Target, a VOC family protein from Micromonospora globbae (possibly a single domain of it): MTVSNGVTWFEIGTERPDEAQRFYGDVFGWRFTEEGGGGATYRTTEAADGGIGGAIRGTDGAASTYAIFYVQVTDVEETCRRVEAAGGAVVVPAKTNPNGLTSAHLRDPAGNRFGVFTPPPAPGA

Starting binder, a nanobody (VHH) of 115 residues: EVQLVESGGGLVQTGDSLRLSCAASGSTSGIEFMAWFRQAPGKQRELVARVESDGTASYADFAKVRFTISRDTAKQTVYLQMSSLRPEDTAVYYCAVFKGRVMYWGQGTQVTVSS

Here is the predicted structure of the unmutated complex.
């Protein structure tokens, strides 16, 4: 059972995912699994010693880089509305991927980017 | 990464029971839930049942009465006990594991229910 509104994931967005993987591997010893095979744009690393797991996401050549945390929430759409009401902004609107996970990227009032997500819903929930 | 191997599918008659098994191996720490899905010919893959790391089970409406999901955490194995099978249960049944915001899938096992 996951505690609501906890930080449970991180993500590093980069145009150069191979370079990032080598960097974090060299500095911290993180090991990565490529999701979807070689050249994959999403590579995950496991939590270390009481930390959280996360990923490197390759971006599609946009000049956007980021290093963000994800808050696990119960309702991404509602969280987006609450963020806007509190003076933040939605950067990437809520999107549900094929496995049922919904996520969004947001900014706080000072412009810091972060993410939110819900795991795939249980049936009858 | 997680590897999943399903077994237990086959050809059975209406009213029979069948038990599917799926063993997870590889990086299995941190699994949040294990699940069974099915895909009938010409239809979309649909959730049958899932079981959380704390043992809580959830079922699609069509499965609530006739199917039971369970897991053996020591073996990292999930089971689907199917009873009172009907021809409309004919499908490829897929094991799935959710971990680290990623869903991992097995290759599927065929269940065919004849009248």

The site combines a patch of the target's strands, including W9, Y42, T44, Y70, L101 and F117, with nearby loops that carry E35, E46 and the proline-rich tail from P119 to P123. At the start, the binder's CDR3 lies against the strands and reaches E46, while CDR1, CDR2 and framework residue L47 meet the tail. Residues are numbered sequentially along each chain, not by an antibody scheme.

The structures here are computed, and every effect on binding is a prediction drawn from them, not a measurement. Each variant is made from the best design so far, called the template, and compared with it.

What happens when the starting binder takes S27G in CDR1 and R101E in CDR3?

Prediction: The variant ranks worse, and the template stays. Binder S27 only grazes target E46, whereas binder R101 lies across target W9, Y70, L101 and F117. The variant has no reliable pose, so its contacts are unknown. A shorter, negatively charged side chain probably suits that largely hydrophobic patch poorly, although the two mutations are not separated here.

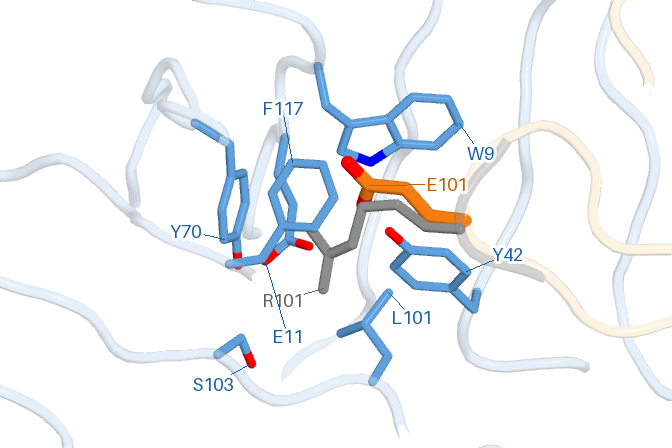
R101E laid onto the template's pose near target W9, E11, Y70, L101 and F117, with the old side chain gray, the new one orange and target residues blue. Here and below, any dashes link polar atoms that lie close in one sampled model; the text goes by what most predictions agree on, which may be fewer bonds.

How does E32S, in CDR1, fare?

Prediction: It is expected to be a stronger binder, and it becomes the template. The glutamate has no lasting contact with the target, while the serine brushes target Q72 and P119. Hydrogen bonds also appear elsewhere, from binder R101 to target S103 and from binder Y104 to target E46. Removing a long, charged side chain that has no partner may let the binder settle closer.

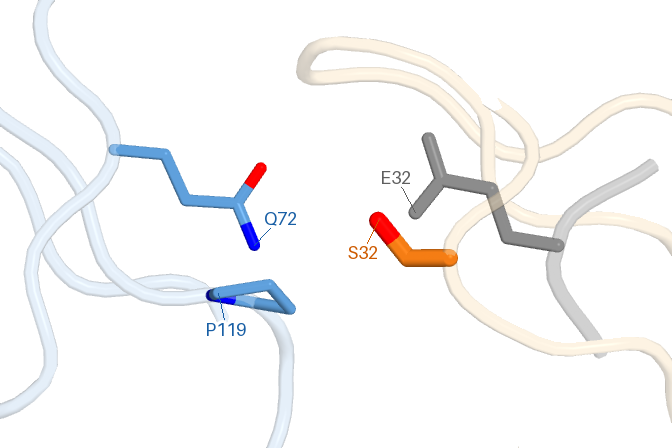
E32S with target Q72 and P119.

What does F98T do in CDR3?

Prediction: This variant scores far below the template and is dropped. Binder F98 rests against target L101, P119 and P120, and with threonine the model finds no convincing way to dock. Aromatic rings stack well against prolines, and a small, partly polar side chain probably leaves that surface uncovered.

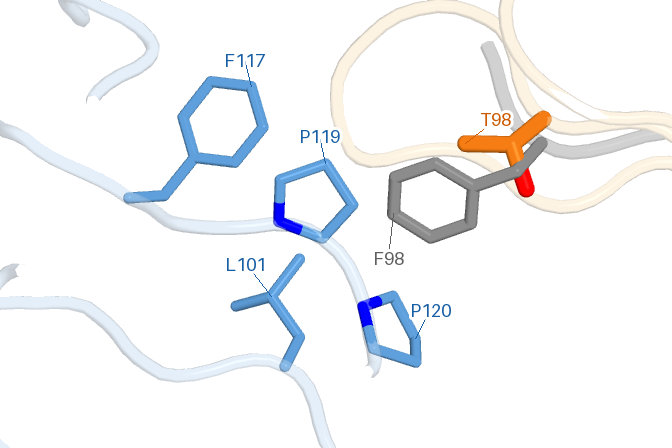
F98T laid onto the template's pose, with target L101, F117, P119 and P120.

What about E52Y in CDR2 together with V102Q in CDR3?

Prediction: The pair is predicted to bind far more weakly, so neither mutation is kept. In the template, binder E52 only skims target A122, and binder V102 sits against target W9 and T44. The variant's placement is too uncertain to read. Tyrosine may crowd the tail, or glutamine's polar amide may be a poor neighbor for W9, and either could account for the loss.

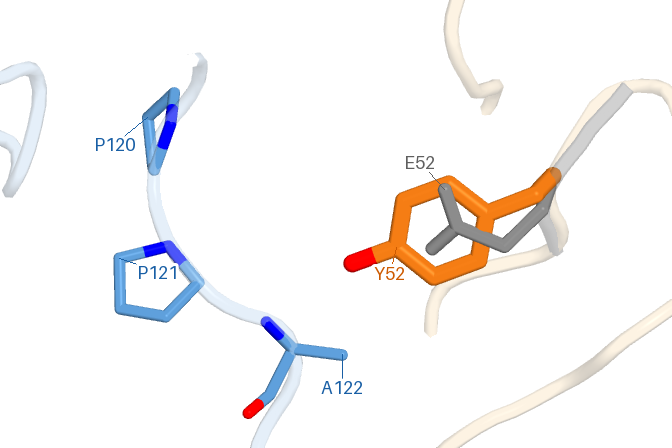
E52Y laid onto the template's pose, with target P120, P121 and A122.

How does CDR3 respond to G100L?

Prediction: The variant ranks far worse, and glycine stays. Binder G100 lies just within reach of target T8, W9 and F117, and the leucine version has no dependable pose. There may be no room for a side chain here, or the loop may need a backbone shape that only glycine adopts easily.

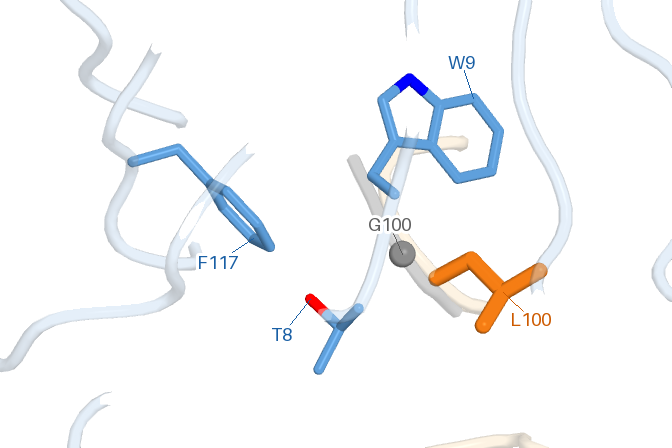
G100L with target T8, W9 and F117.

What comes of changing two CDR3 residues, F98W and V102M?

Prediction: This variant is predicted to bind more tightly and takes over as the template, keeping E32S. Binder W98 meets the same target residues as the phenylalanine, L101, P119 and P120, with a broader ring. Binder M102 keeps valine's contacts with target W9 and T44 and extends to E35 and Y42. The hydrogen bond from binder Y104 to target E46 disappears. Fuller nonpolar packing plausibly outweighs that loss, but the gain belongs to the pair and cannot be assigned to either mutation.

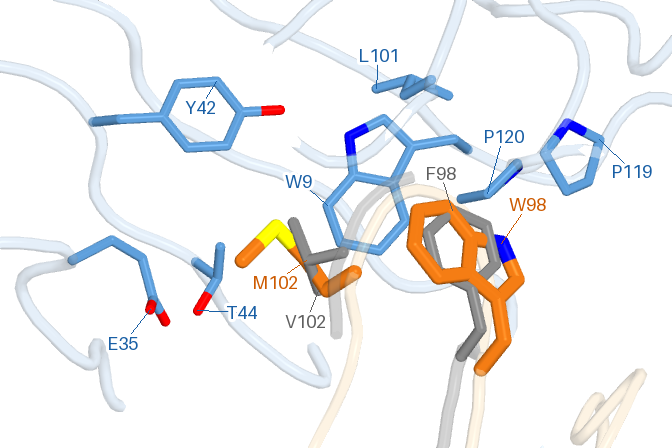
F98W and V102M with target W9, E35, Y42, T44, L101, P119 and P120.

What is the effect of S53V in CDR2?

Prediction: It scores about level with the template, which is retained. Binder S53 forms a hydrogen bond with target T2, while valine has no hydroxyl and makes no consistent contact. A bond to the end of a chain, which is often mobile and exposed to water, may be worth little.

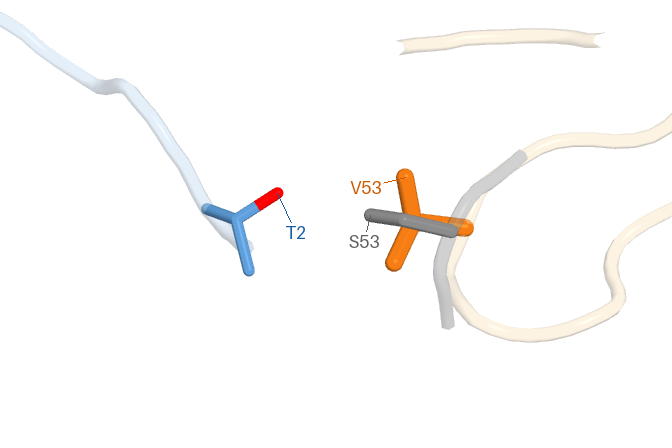
S53V with target T2.

How do S27A in CDR1 and Y104P in CDR3 fare together?

Prediction: The variant is expected to be a weaker binder and is set aside. Binder position 27 rests on target E46 as either serine or alanine. Binder Y104 lightly touches target W9 and E46, and proline loses those contacts. Proline also restricts the backbone and cannot donate a backbone hydrogen bond, so it may distort the base of CDR3. That makes it the likelier cause, though it is not tested alone.

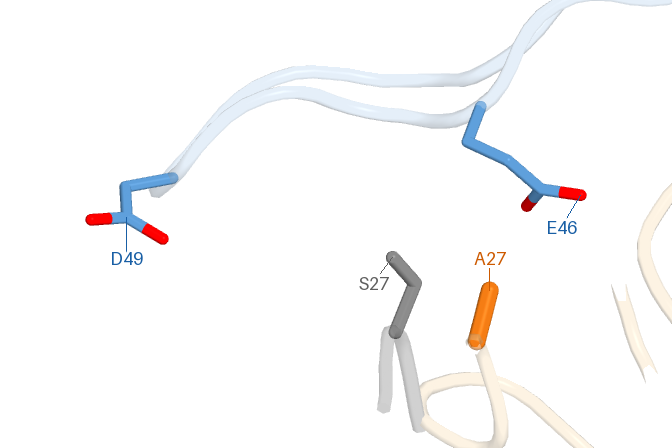
S27A with target E46 and D49.

What happens with R50F in CDR2?

Prediction: The variant scores far below the template, and arginine stays. Binder R50 donates a hydrogen bond to the backbone of target P120 and lies along A122 and P123. With phenylalanine, no credible pose emerges. A proline-rich stretch offers backbone carbonyls as acceptors, and a plain aromatic ring has no hydrogen bond to give them.

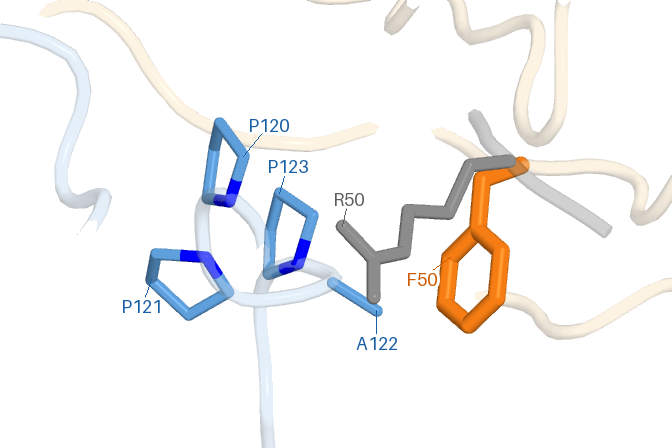
R50F with target P120, P121, A122 and P123.

And with R50Y at the same position?

Prediction: It too ranks far worse and is discarded. Again the model cannot place the binder with confidence. Tyrosine can donate a hydrogen bond, so simply having a donor seems insufficient. Arginine's flexible reach probably lets it follow target A122 and P123 while meeting the P120 backbone, a geometry that neither rigid ring appears to match.

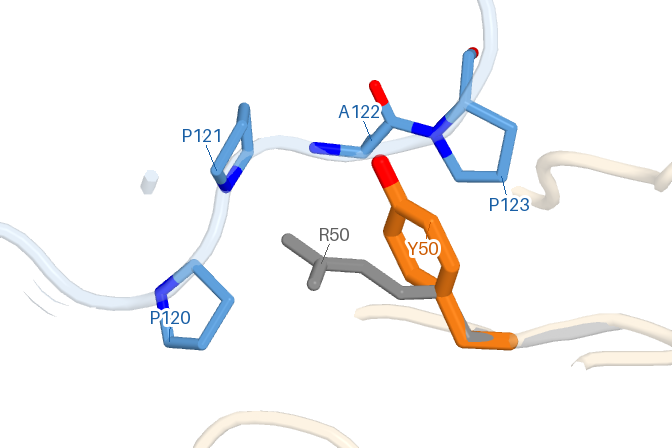
R50Y laid onto the template's pose, with target P120, P121, A122 and P123.

What does S58A do in CDR2?

Prediction: Computed binding is essentially unchanged, and the template stands. Alanine sits against target P123 just as serine does, which suggests the hydroxyl is dispensable. Binder R50 loses its contact with target P123 and binder M102 its contact with target Y42, at no evident cost.

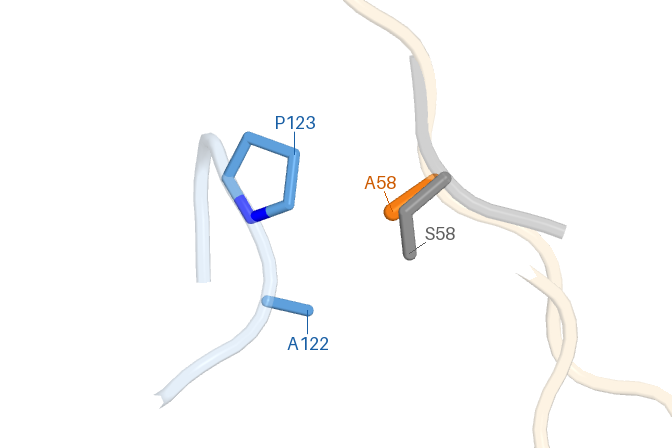
S58A with target A122 and P123.

What follows from F33V in CDR1 combined with W98H in CDR3?

Prediction: The result is expected to be a far weaker binder, and both mutations are dropped. In the template, binder F33 grazes target P119 and P120, and binder W98 covers those prolines along with target L101. The variant yields no trustworthy pose. Histidine is smaller and more polar than tryptophan, so the loss echoes F98T, but removing the ring at position 33 could contribute too.

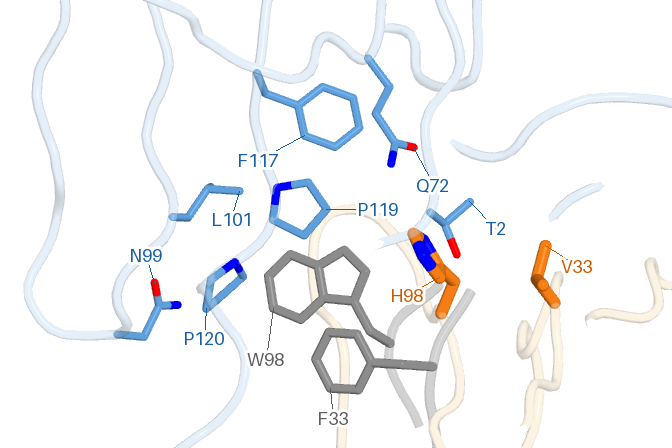
W98H and F33V with target residues including L101, F117, P119 and P120.

How does K99N, in CDR3, compare with the template?

Prediction: It is predicted to bind far more weakly and is not carried forward. Binder K99 forms a salt bridge with target E46. Asparagine is neutral and shorter, and the model no longer settles on a pose. This charge pair probably helps hold CDR3 in position beside the hydrophobic patch.

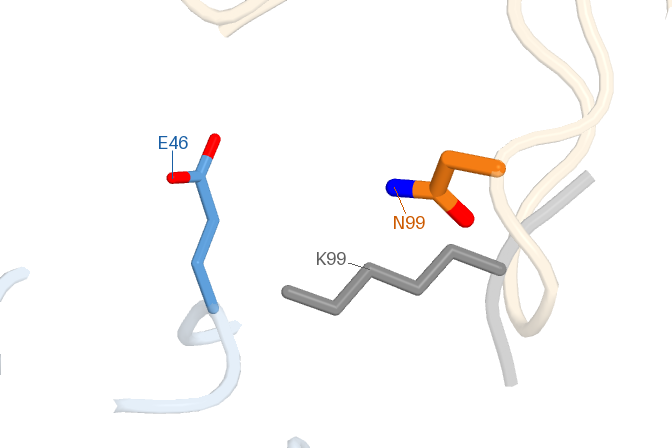
K99N with target E46.

What is the outcome of R101L in CDR3?

Prediction: The variant scores above the template and replaces it. In the outgoing template, binder R101 is well connected: besides lying on target W9, Y70, L101 and F117, it forms a salt bridge with E11 and hydrogen bonds with Y42, Y70 and S103. It also sits close to the like charge of target R57. Leucine keeps the packing and gives up the polar interactions, along with that repulsion.

The likely lesson is that this patch favors a nonpolar side chain, and that arginine's bonds do not repay the cost of burying a charge near another of the same sign. This also fits the loss seen with the R101E variant. CDR1 gains contacts too, which may contribute: binder S27 hydrogen bonds to the backbone of target G51, binder S29 meets target I52, and binder S32 hydrogen bonds to target Q72.

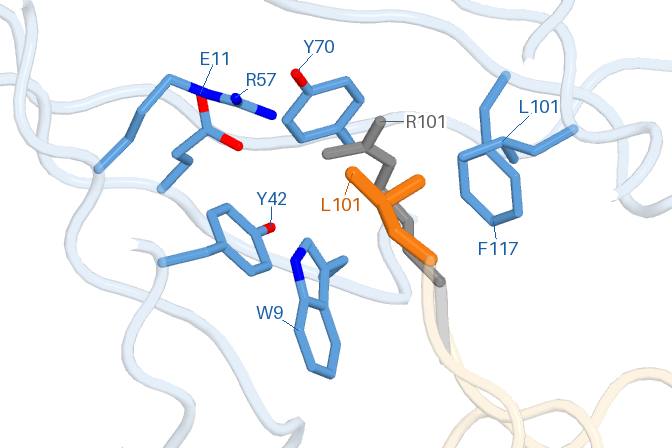
R101L with target W9, E11, Y42, R57, Y70, L101 and F117.

What do S27G in CDR1 and Y59S in CDR2 do together?

Prediction: The variant ranks about the same, so the template is kept. Glycine gives up binder S27's hydrogen bond to the target G51 backbone and only brushes target E46, while binder S29 loses touch with target I52. Binder position 59 skims target P123 as either tyrosine or serine. These CDR1 contacts appear to add little.

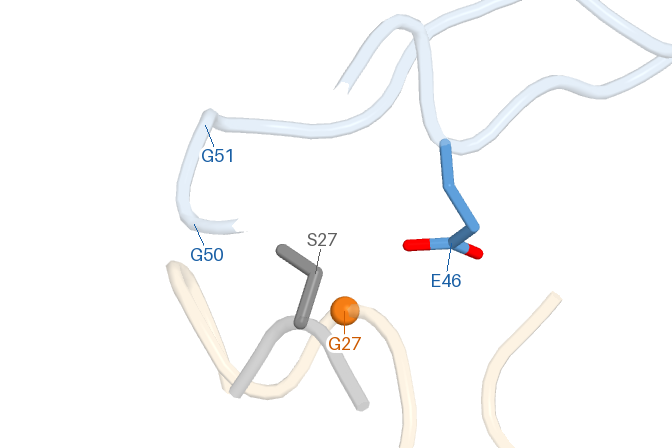
S27G with target E46, G50 and G51.

How does E52D fare in CDR2?

Prediction: No real change in binding is expected, and the mutation is not adopted. Aspartate keeps the charge but is shorter, and it loses binder E52's faint contact with target A122. Binder F33 also slips off target P119. Neither contact seems essential.

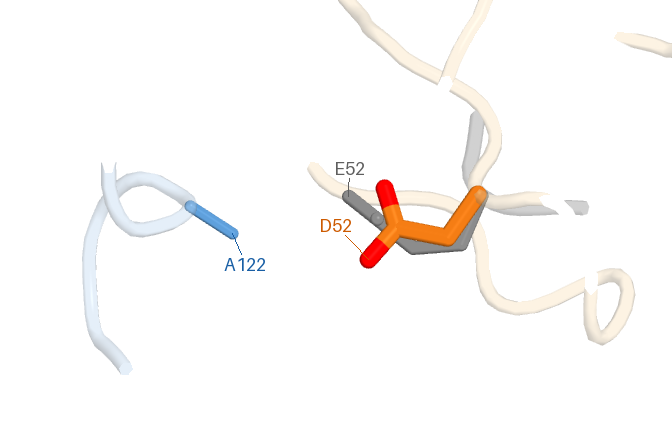
E52D with target A122.

What about A57I, also in CDR2?

Prediction: It scores on a par with the template, which stays in place. Neither alanine nor isoleucine at binder position 57 touches the target consistently, so the added hydrophobic bulk has nothing to cover. The contact between binder F33 and target P119 is lost here as well, with no apparent penalty.

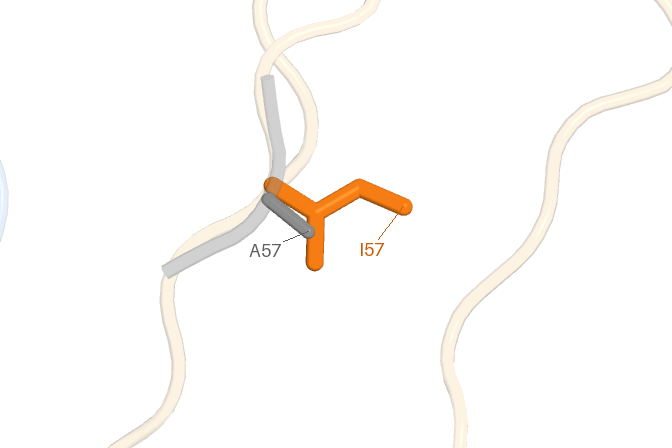
A57I, with no target residue close enough to be drawn.

What happens when S27G is paired with E52D?

Prediction: The ranking hardly moves, and the template remains. Binder G27 again trades the hydrogen bond to target G51 for a light touch on E46, and binder D52 falls short of target A122. A backbone hydrogen bond appears between binder V2 and target E46 without a net gain. S27G has now been in two neutral variants, which further points to R101E as the cause of the loss when those two were combined.

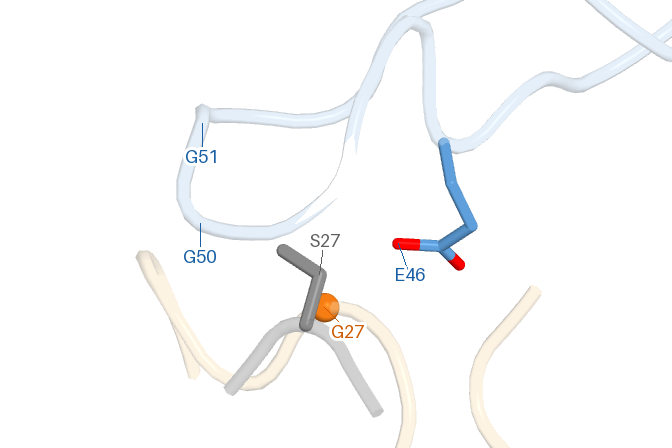
S27G with target E46, G50 and G51.

The best design overall carries E32S, F98W, R101L and V102M. It ranks far better than the starting binder, though its modeled interface is only moderately confident.

Final sequence: EVQLVESGGGLVQTGDSLRLSCAASGSTSGISFMAWFRQAPGKQRELVARVESDGTASYADFAKVRFTISRDTAKQTVYLQMSSLRPEDTAVYYCAVWKGLMMYWGQGTQVTVSS

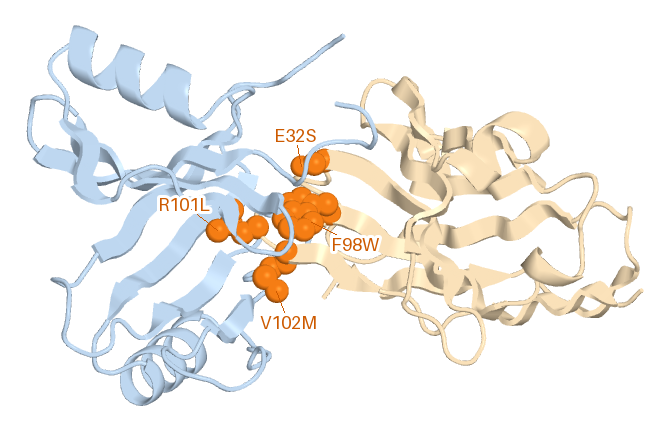
The whole final complex, with the target pale blue, the binder pale orange and the side chains that differ from the start shown as orange spheres.

Against this target, the predictions favor an interface carried by binder positions 98 to 102 of CDR3. They favor a large, hydrophobic aromatic at 98 against target L101, P119 and P120, lysine at 99 to pair with target E46, and glycine at 100. Leucine suits 101, over target W9, Y70, L101 and F117, and a nonpolar residue such as methionine appears to suit 102, beside target W9 and T44. Outside CDR3, they favor arginine at binder position 50 to reach the backbone of the target's tail, and a small, neutral serine at 32 near target Q72.

The predictions argue against a small or polar residue at binder position 98, losing the charge at 99, bulk at 100, a charge at 101 and an aromatic ring at 50. Proline at 104, glutamine at 102, tyrosine at 52 and valine at 33 are suspect, though each appears only alongside another mutation. Binder positions 27, 53, 57, 58 and 59 seem to tolerate change, with no predicted gain from the substitutions tried.